# Designing a minibinder for a mycobacterial YbaB/EbfC family protein

The target was a YbaB/EbfC family DNA-binding protein from Mycobacterium.

Target sequence: MTEAGTNRVGNRFDTAMSDDEYTAAFLKQTEMVQAAVAAFHADCERRSEELGPFGDDVQATLNRDGHLEDLYIDPTALTRYTHLELEDVITDALRGGAERLGAVLVETWHDHYEAENSPIRELLEE

Starting binder sequence: SLRALLRLFLNNGFFYLFFGLLEELQEALEELKEAVEAKDEEKVVEKVEEIIEIAEEFRRFARRFRRRR

This is the structural model for those sequences.
């Protein structure tokens, strides 16, 4: 039987989590999100750095920021393509490299954000 | 053509901004932690709102790439 004011259950409500206990729980959750974001960041760096050159006759090497670090052009391509064709092949290699890098980063985001019980998703969906 | 190369260059700026947003998120989380420890309620609300905005920017970046799901 439950009575207001004198019920041990009612008095136990007064012994529920204090403001300090709620703060500590929130801080712990924040630290879990912080660790998850750090893991996501490291994974993005790892996957982006593992990518090699992209392309065939023209091979583009992009860094994690998408900046061109190196461009290789097969010497036979210089005689097989017109200037306009070579421009297009170079553009395609750069675009393909950038699209591959972008896909890796988006996939990494999905792996971490969409994961079951993701701390990042839990915090941001409040 | 030069226009095509410029458009590609602008798209590559996306990756620079992506890692910048990630660093901003990490900094905002550290500041949130500090605000919680200091019991600064106004700062806590401010940082949570910042983090939500950064997450929305991440979602917009993810949607920009047409990767099959």
């Amino acid at each position: 039987m439950t009575e207001a004011g004198t019920n041990r259950v009612g008095n136990r409500f007064d012994t529920a989590m204090s403001d300090d206990e709620y703060t500590a729980a929130f801080l712990k959750q924040t630290e879990m999100v912080q660790a998850a974001v750090a893991a996501f960041h490291a994974d993005c760096e790892r996957r982006s750095e593992e990518l090699g050159p992209f392309g065939d006759d023209v091979q583009a090497t992009l860094n994690r920021d998408g900046h061109l670090e190196d461009l290789y052009i097969d010497p036979t391509a210089l005689t097989r393509y017109t200037h306009l064709e070579l421009e297009d092949v170079i553009t395609d290699a750069l675009r393909g490299g950038a699209e591959r890098l972008g896909a890796v980063l988006v996939e990494t985001w999905h792996d971490h954000y969409e994961a079951e019980n993701s701390p990042i998703r839990e915090l941001l969906e409040e | 053509s030069l226009r095509a190369l410029l458009r590609l260059f602008l798209n590559n700026g996306f990756f620079y901004l992506f890692f910048g947003l990630l660093e901003e998120l990490q900094e905002a989380l550290e500041e949130l932690k500090e605000a919680v420890e200091a019991k600064d309620e106004e700062k806590v609300v401010e940082k949570v709102e910042e983090i939500i905005e950064i997450a929305e920017e991440f979602r917009r970046f993810a949607r920009r790439f047409r990767r099959r799901r």

All structures here were predicted, and every statement about binding rests on those models rather than on measurement.

1. L8D + F19R came out far behind the starting design in the prediction. The binder's Leu8 had rested against target Leu94, a contact that aspartate gave up. Phe19, also on the binder's first helix, had lain among target His41, Cys44, Arg64 and Leu105. Arginine traded that packing for a salt bridge to target Asp65 and brought its positive charge close to Arg64. The binder's Asn12 also lost its hydrogen bond to the backbone of target Gly66. Putting charges into hydrophobic contacts was the likely cost, though the blame could not be divided between the edits.

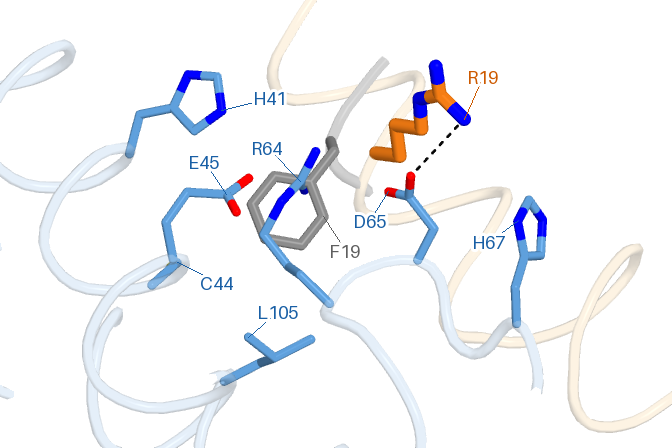
F19R beside target His41, Cys44, Arg64, Asp65 and Leu105, with the old side chain gray, the new one orange and target residues blue. These views use one predicted model apiece and draw its polar contacts as dashes; the description keeps to bonds found in a majority of the models.

2. V48R + F65T left predicted binding about where it was, so the starting design remained the current lead. On the binder's second helix, Val48 had only grazed target Phe26, and arginine merely brushed Phe26, Leu123 and Glu126. Thr65 kept phenylalanine's contact with target Val106 but no longer reached Gly102. The Asn12 hydrogen bond disappeared here too, suggesting that its loss alone did not explain round 1.

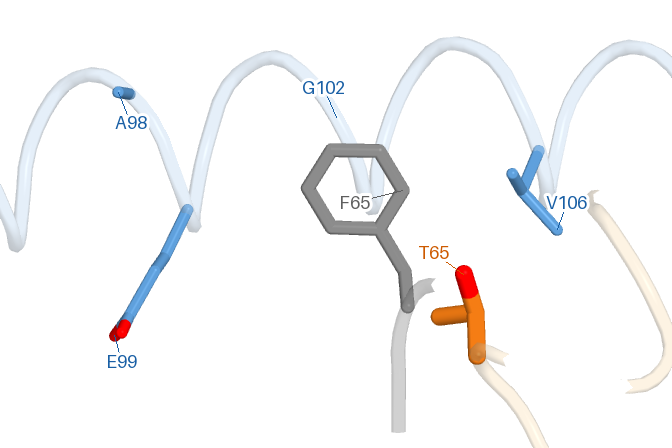
F65T near target Gly102 and Val106.

3. F19W was predicted to improve binding and became the current lead. Tryptophan preserved the packing against target His41, Cys44, Arg64 and Leu105, extended it to Glu45, and formed a hydrogen bond to the Arg64 backbone. The indole offers a broader face than phenylalanine and an NH donor, which probably suited this partly polar site where a target helix meets a loop. The gain came even though the binder's Asn12 again let go of target Gly66.

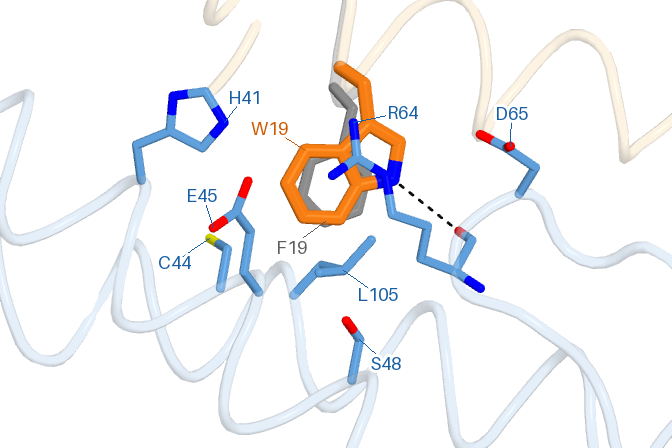
F19W among target His41, Cys44, Glu45, Arg64 and Leu105.

4. Added to Trp19, V36L + A55L came out ahead in the prediction, and both edits were carried into the current lead. The binder's Leu36 met target Phe26 and Leu27, just as valine had. On the second helix, Ala55 had reached only target Leu124, whereas leucine also engaged Trp109 and Ile120. Filling that hydrophobic patch seemed the likelier source of the gain, but neither edit was tested alone. Elsewhere, binder Arg59 gained contact with target Trp109, and binder Lys33 exchanged its salt bridge to target Glu31 for contacts with Thr30 and Gln34.

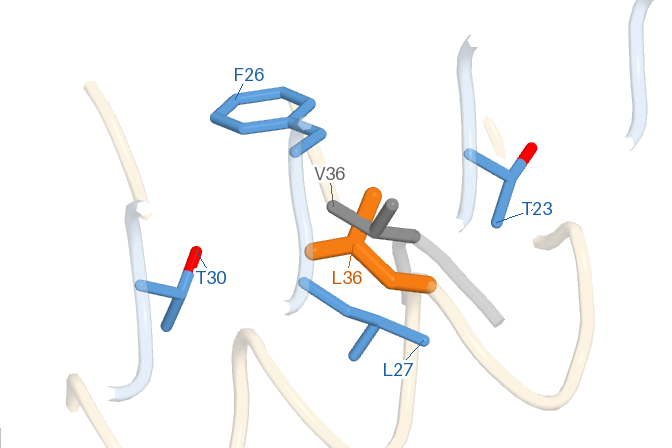
V36L next to target Phe26 and Leu27.

5. R63E made no appreciable difference to predicted binding and was not kept. Neither arginine nor glutamate at this position on the binder's second helix held a lasting contact with the target, so the reversed charge apparently had nothing to act on.

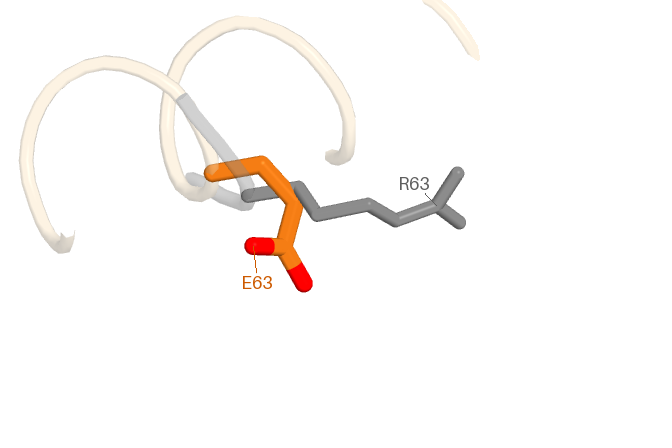
R63E, with no target residue close enough to be drawn.

6. L22K + L55H was predicted to impair binding severely. The binder's Leu22 had lain against target Phe40 and His41. Lysine kept those neighbours, added Val37 and hydrogen-bonded to His41, but placed a charge beside hydrophobic side chains. His55 held on to target Leu124 and found a hydrogen bond to Glu114, while abandoning Trp109 and Ile120. Binder Gln26 also lost its hold on target His41. The new hydrogen bonds probably could not repay the loss of well-placed leucines, though either edit might have dominated.

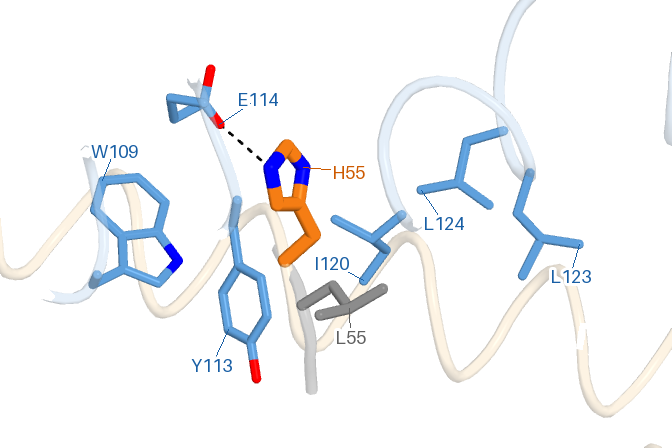
L55H among target Trp109, Glu114, Ile120 and Leu124.

7. With R59G + F65V, the prediction stayed about level with the current lead, and neither edit was retained. The binder's Arg59 had stretched across target Trp109, Tyr113 and Leu124, while glycine only skimmed Trp109. Val65 kept target Val106 and lost Ala103. That so much side chain could go suggested that these contacts on the second helix were peripheral.

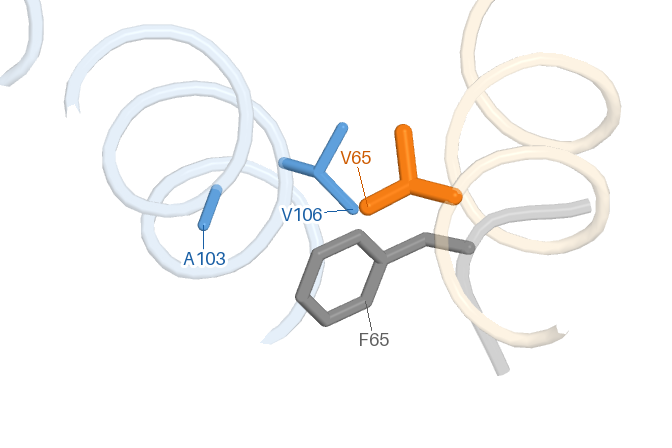
F65V near target Ala103 and Val106.

8. Y16L neither helped nor hurt predicted binding noticeably. Although binder position 16 lay near the target loop carrying Asp65 and His67, neither tyrosine nor leucine engaged it consistently. The current lead kept its tyrosine.

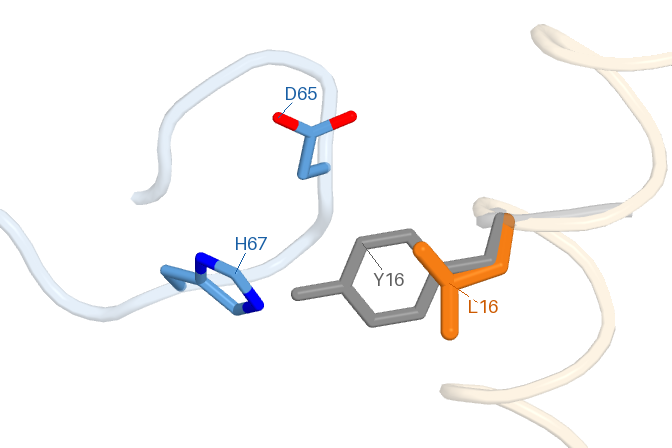
Y16L near target Asp65 and His67.

9. Y16S + E53R also came out about even in the prediction and was set aside. The binder's Ser16 made only glancing contact with target Asp65, and position 53 stayed clear of the target as either glutamate or arginine. Position 16 had now accepted aromatic, aliphatic and small polar side chains, as expected of a residue outside the working interface.

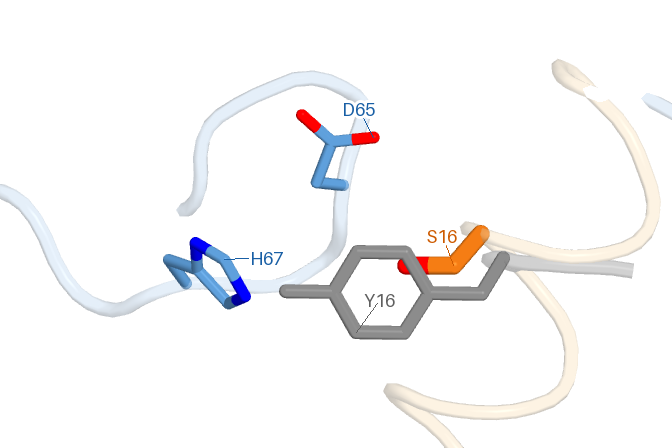
Y16S near target Asp65 and His67.

10. E41F left predicted binding essentially unchanged and was dropped. Glu41, on the binder's second helix, had no persistent target partner, and phenylalanine just brushed target Thr23. Binder Val44 and Val48 picked up contacts with target Phe26, but these came and went in other rounds too. The new ring apparently found too little surface to cover.

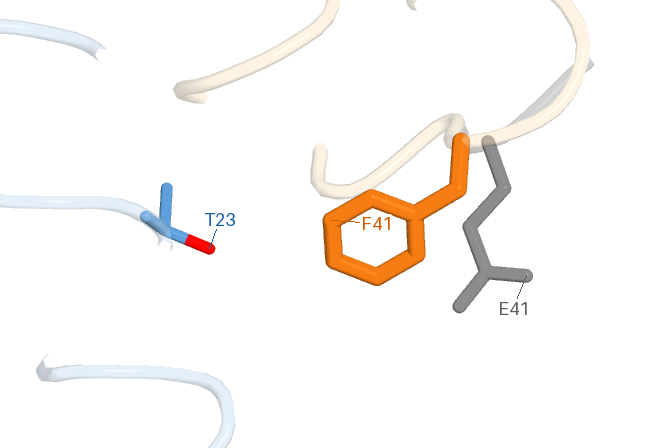
E41F beside target Thr23.

11. For R59G + R69L, the prediction was again much like that for the current lead, which stayed in place. Glycine once more surrendered the binder's packing against target Trp109, Tyr113 and Leu124, and the binder's C-terminal residue 69 was unengaged before and after. Together with round 7, this argued that Arg59 was dispensable despite its aromatic neighbours.

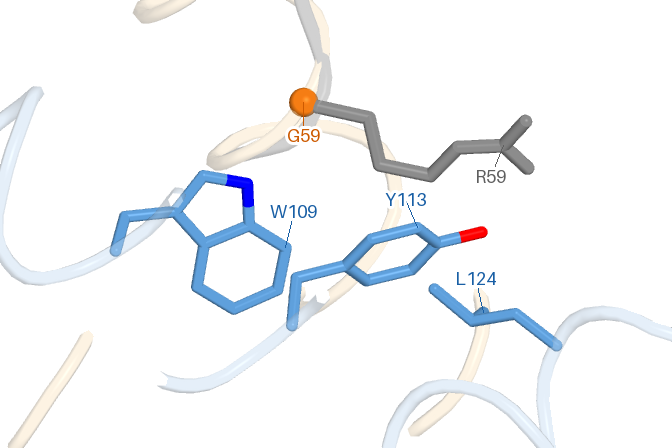
R59G near target Trp109, Tyr113 and Leu124.

12. F15M + K33L produced no clear shift in predicted binding and was not adopted. The binder's Met15 retained target Asp65, Ala98, Leu101 and Gly102 while losing Gly66 and Leu105, so a flexible hydrophobic chain seemed an adequate substitute for the ring. Binder Leu33 stayed against target Thr30 and Glu31 but lacked lysine's contact with Leu27 and its hydrogen bond to Gln34.

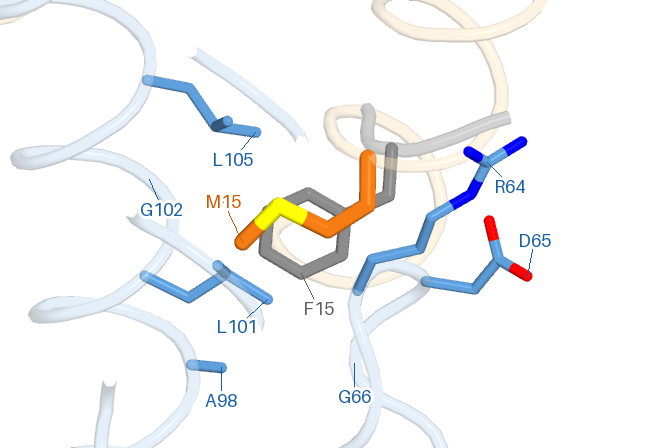
F15M among target Asp65, Gly66, Ala98, Leu101, Gly102 and Leu105.

13. L36I + F58M drew level with the current lead in the prediction without replacing it. The binder's Ile36 met the same target residues as leucine, Phe26 and Leu27. Met58 kept phenylalanine's contact with target Trp109 but not with Phe40. Both swaps preserved hydrophobic character, which may be why they were tolerated.

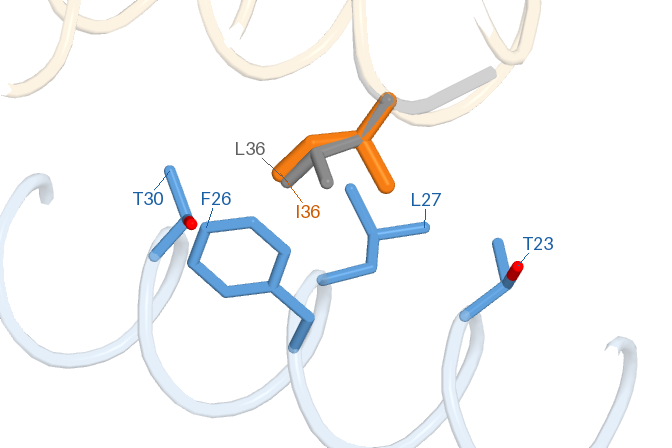
L36I next to target Phe26 and Leu27.

14. K33D came out behind in the prediction. The binder's Lys33 had laid its long chain along target Leu27, Thr30 and Glu31, and aspartate kept only the hydrogen bond to Gln34. Farther along the binder helix, Gln26 lost its packing with target Val37 and His41, and Leu29 with Val33. Since leucine had been tolerated in round 12, losing the positive charge was unlikely to be the problem. More plausibly, aspartate was too short to cover this surface and brought a negative charge near Glu31.

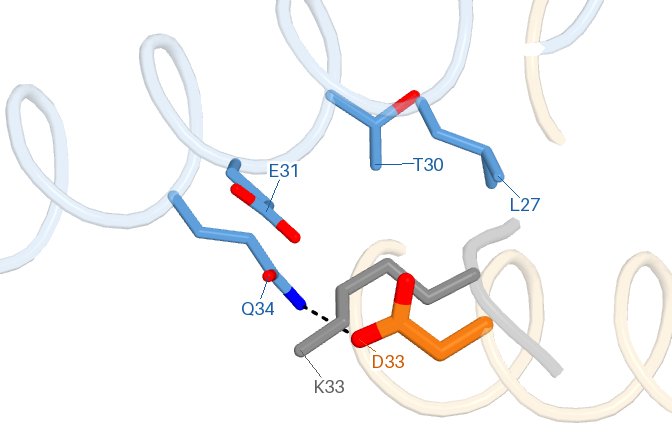
K33D beside target Leu27, Thr30, Glu31 and Gln34.

15. Predicted binding held roughly steady with F15L, and the current lead kept phenylalanine. The binder's Leu15 touched target Asp65 and Leu101, giving up Gly66, Ala98, Gly102 and Leu105. Neighbouring binder Phe14 gained a contact with target Gly102, perhaps in partial compensation. As with methionine, a smaller hydrophobic residue seemed sufficient.

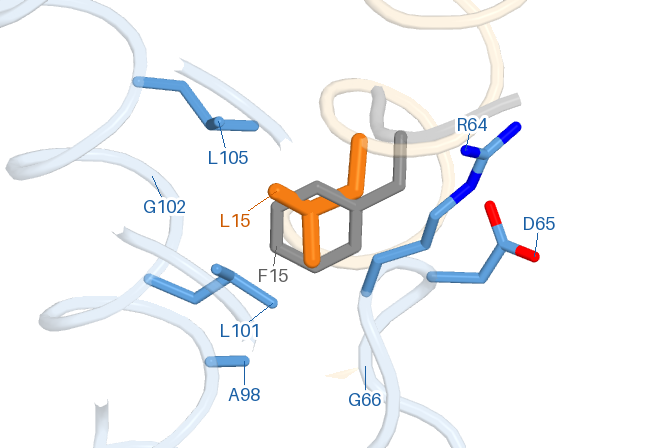
F15L among target Asp65, Gly66, Ala98, Leu101, Gly102 and Leu105.

16. E23V had little effect on predicted binding and was not carried forward. The binder's Glu23 had formed a salt bridge with target Arg64, and valine put nothing in its place. The ion pair probably contributed little, as is common when competing water can reach the charges.

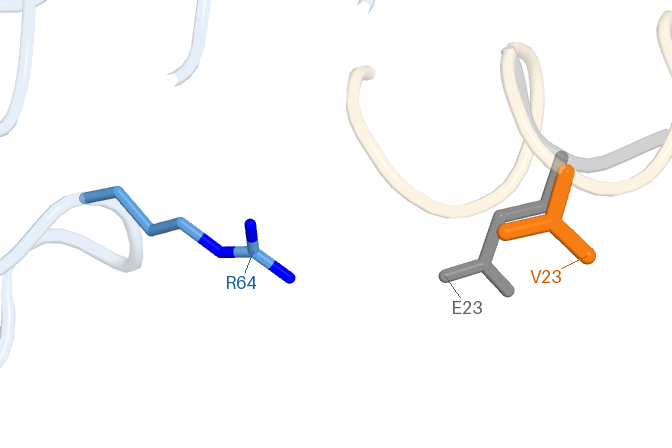
E23V near target Arg64.

17. L25Y was predicted to impair binding. The binder's Leu25 had sat against target Val37, and tyrosine kept that contact while reaching Tyr113. Meanwhile binder Lys33 slipped from target Thr30 and Gln34 toward Glu31, and binder Glu56 left target Leu124. The local contacts did not explain the setback, although the bulkier ring may have disturbed how the two binder helices were seated.

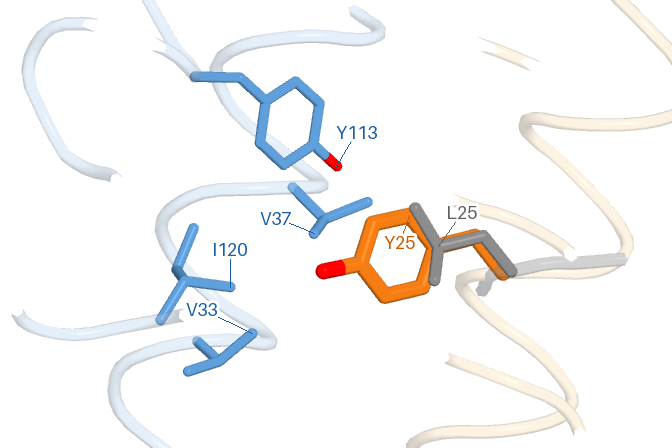
L25Y among target Val33, Val37, Tyr113 and Ile120.

18. K33H came out about even with the current lead in the prediction and was not kept. The binder's histidine covered target Leu27, Thr30 and Glu31 as lysine had, hydrogen-bonding to Glu31 instead of Gln34. This fitted the idea that position 33 needed enough side chain to cover the surface, without a negative charge.

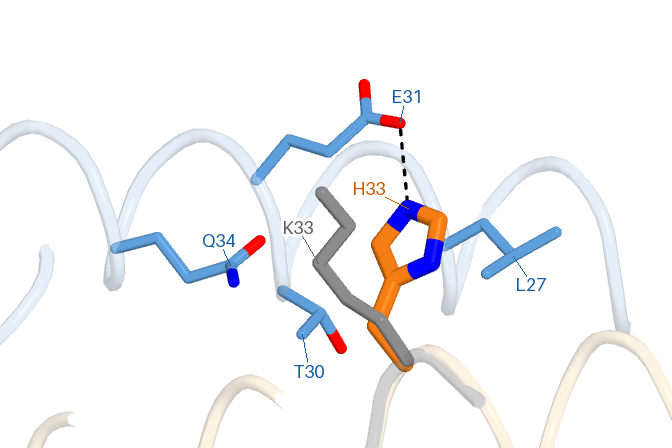
K33H beside target Leu27, Thr30, Glu31 and Gln34.

The best design overall was the one from round 4, carrying F19W + V36L + A55L. It came out far ahead of the starting design in the prediction, and its interface was modelled with confidence.

Final binder sequence: SLRALLRLFLNNGFFYLFWGLLEELQEALEELKEALEAKDEEKVVEKVEEIIEILEEFRRFARRFRRRR

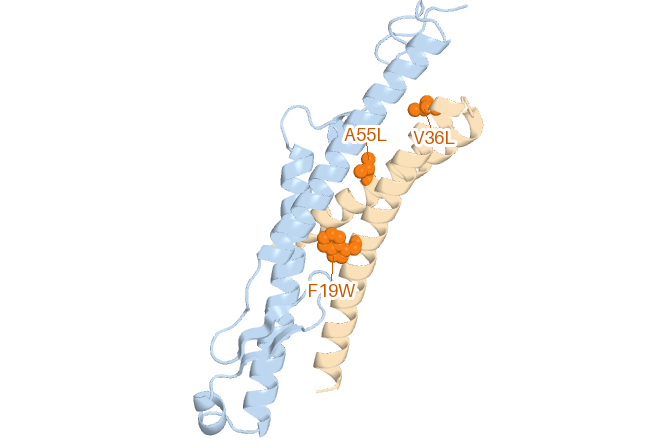
The final complex, with the target pale blue, the binder pale orange and the side chains that differ from the start as orange spheres.

For this target, the predictions favored close hydrophobic packing from both binder helices. The clearest preference was for tryptophan at binder position 19, covering target His41, Cys44, Glu45 and Leu105 and hydrogen-bonding to the Arg64 backbone. The best design also placed leucine at 55 against target Trp109, Ile120 and Leu124, and at 36 against Phe26 and Leu27, though their benefit was seen only jointly. Leucines at binder positions 8, 22 and 25 met target Leu94, Phe40 and Val37, respectively, with the untested Phe18 and Leu29 extending that hydrophobic face.

The models were more permissive at binder positions 15 and 58, which accepted other hydrophobic side chains, and at 33, where lysine, leucine and histidine all served. Positions 16, 23, 41, 48, 53, 59, 63, 65 and 69 tolerated the changes tried without a predicted gain. The predictions argued against aspartate at 33, tyrosine at 25, and the paired edits that put charged or polar residues at 8 and 19 or at 22 and 55, even when those residues made new salt bridges or hydrogen bonds.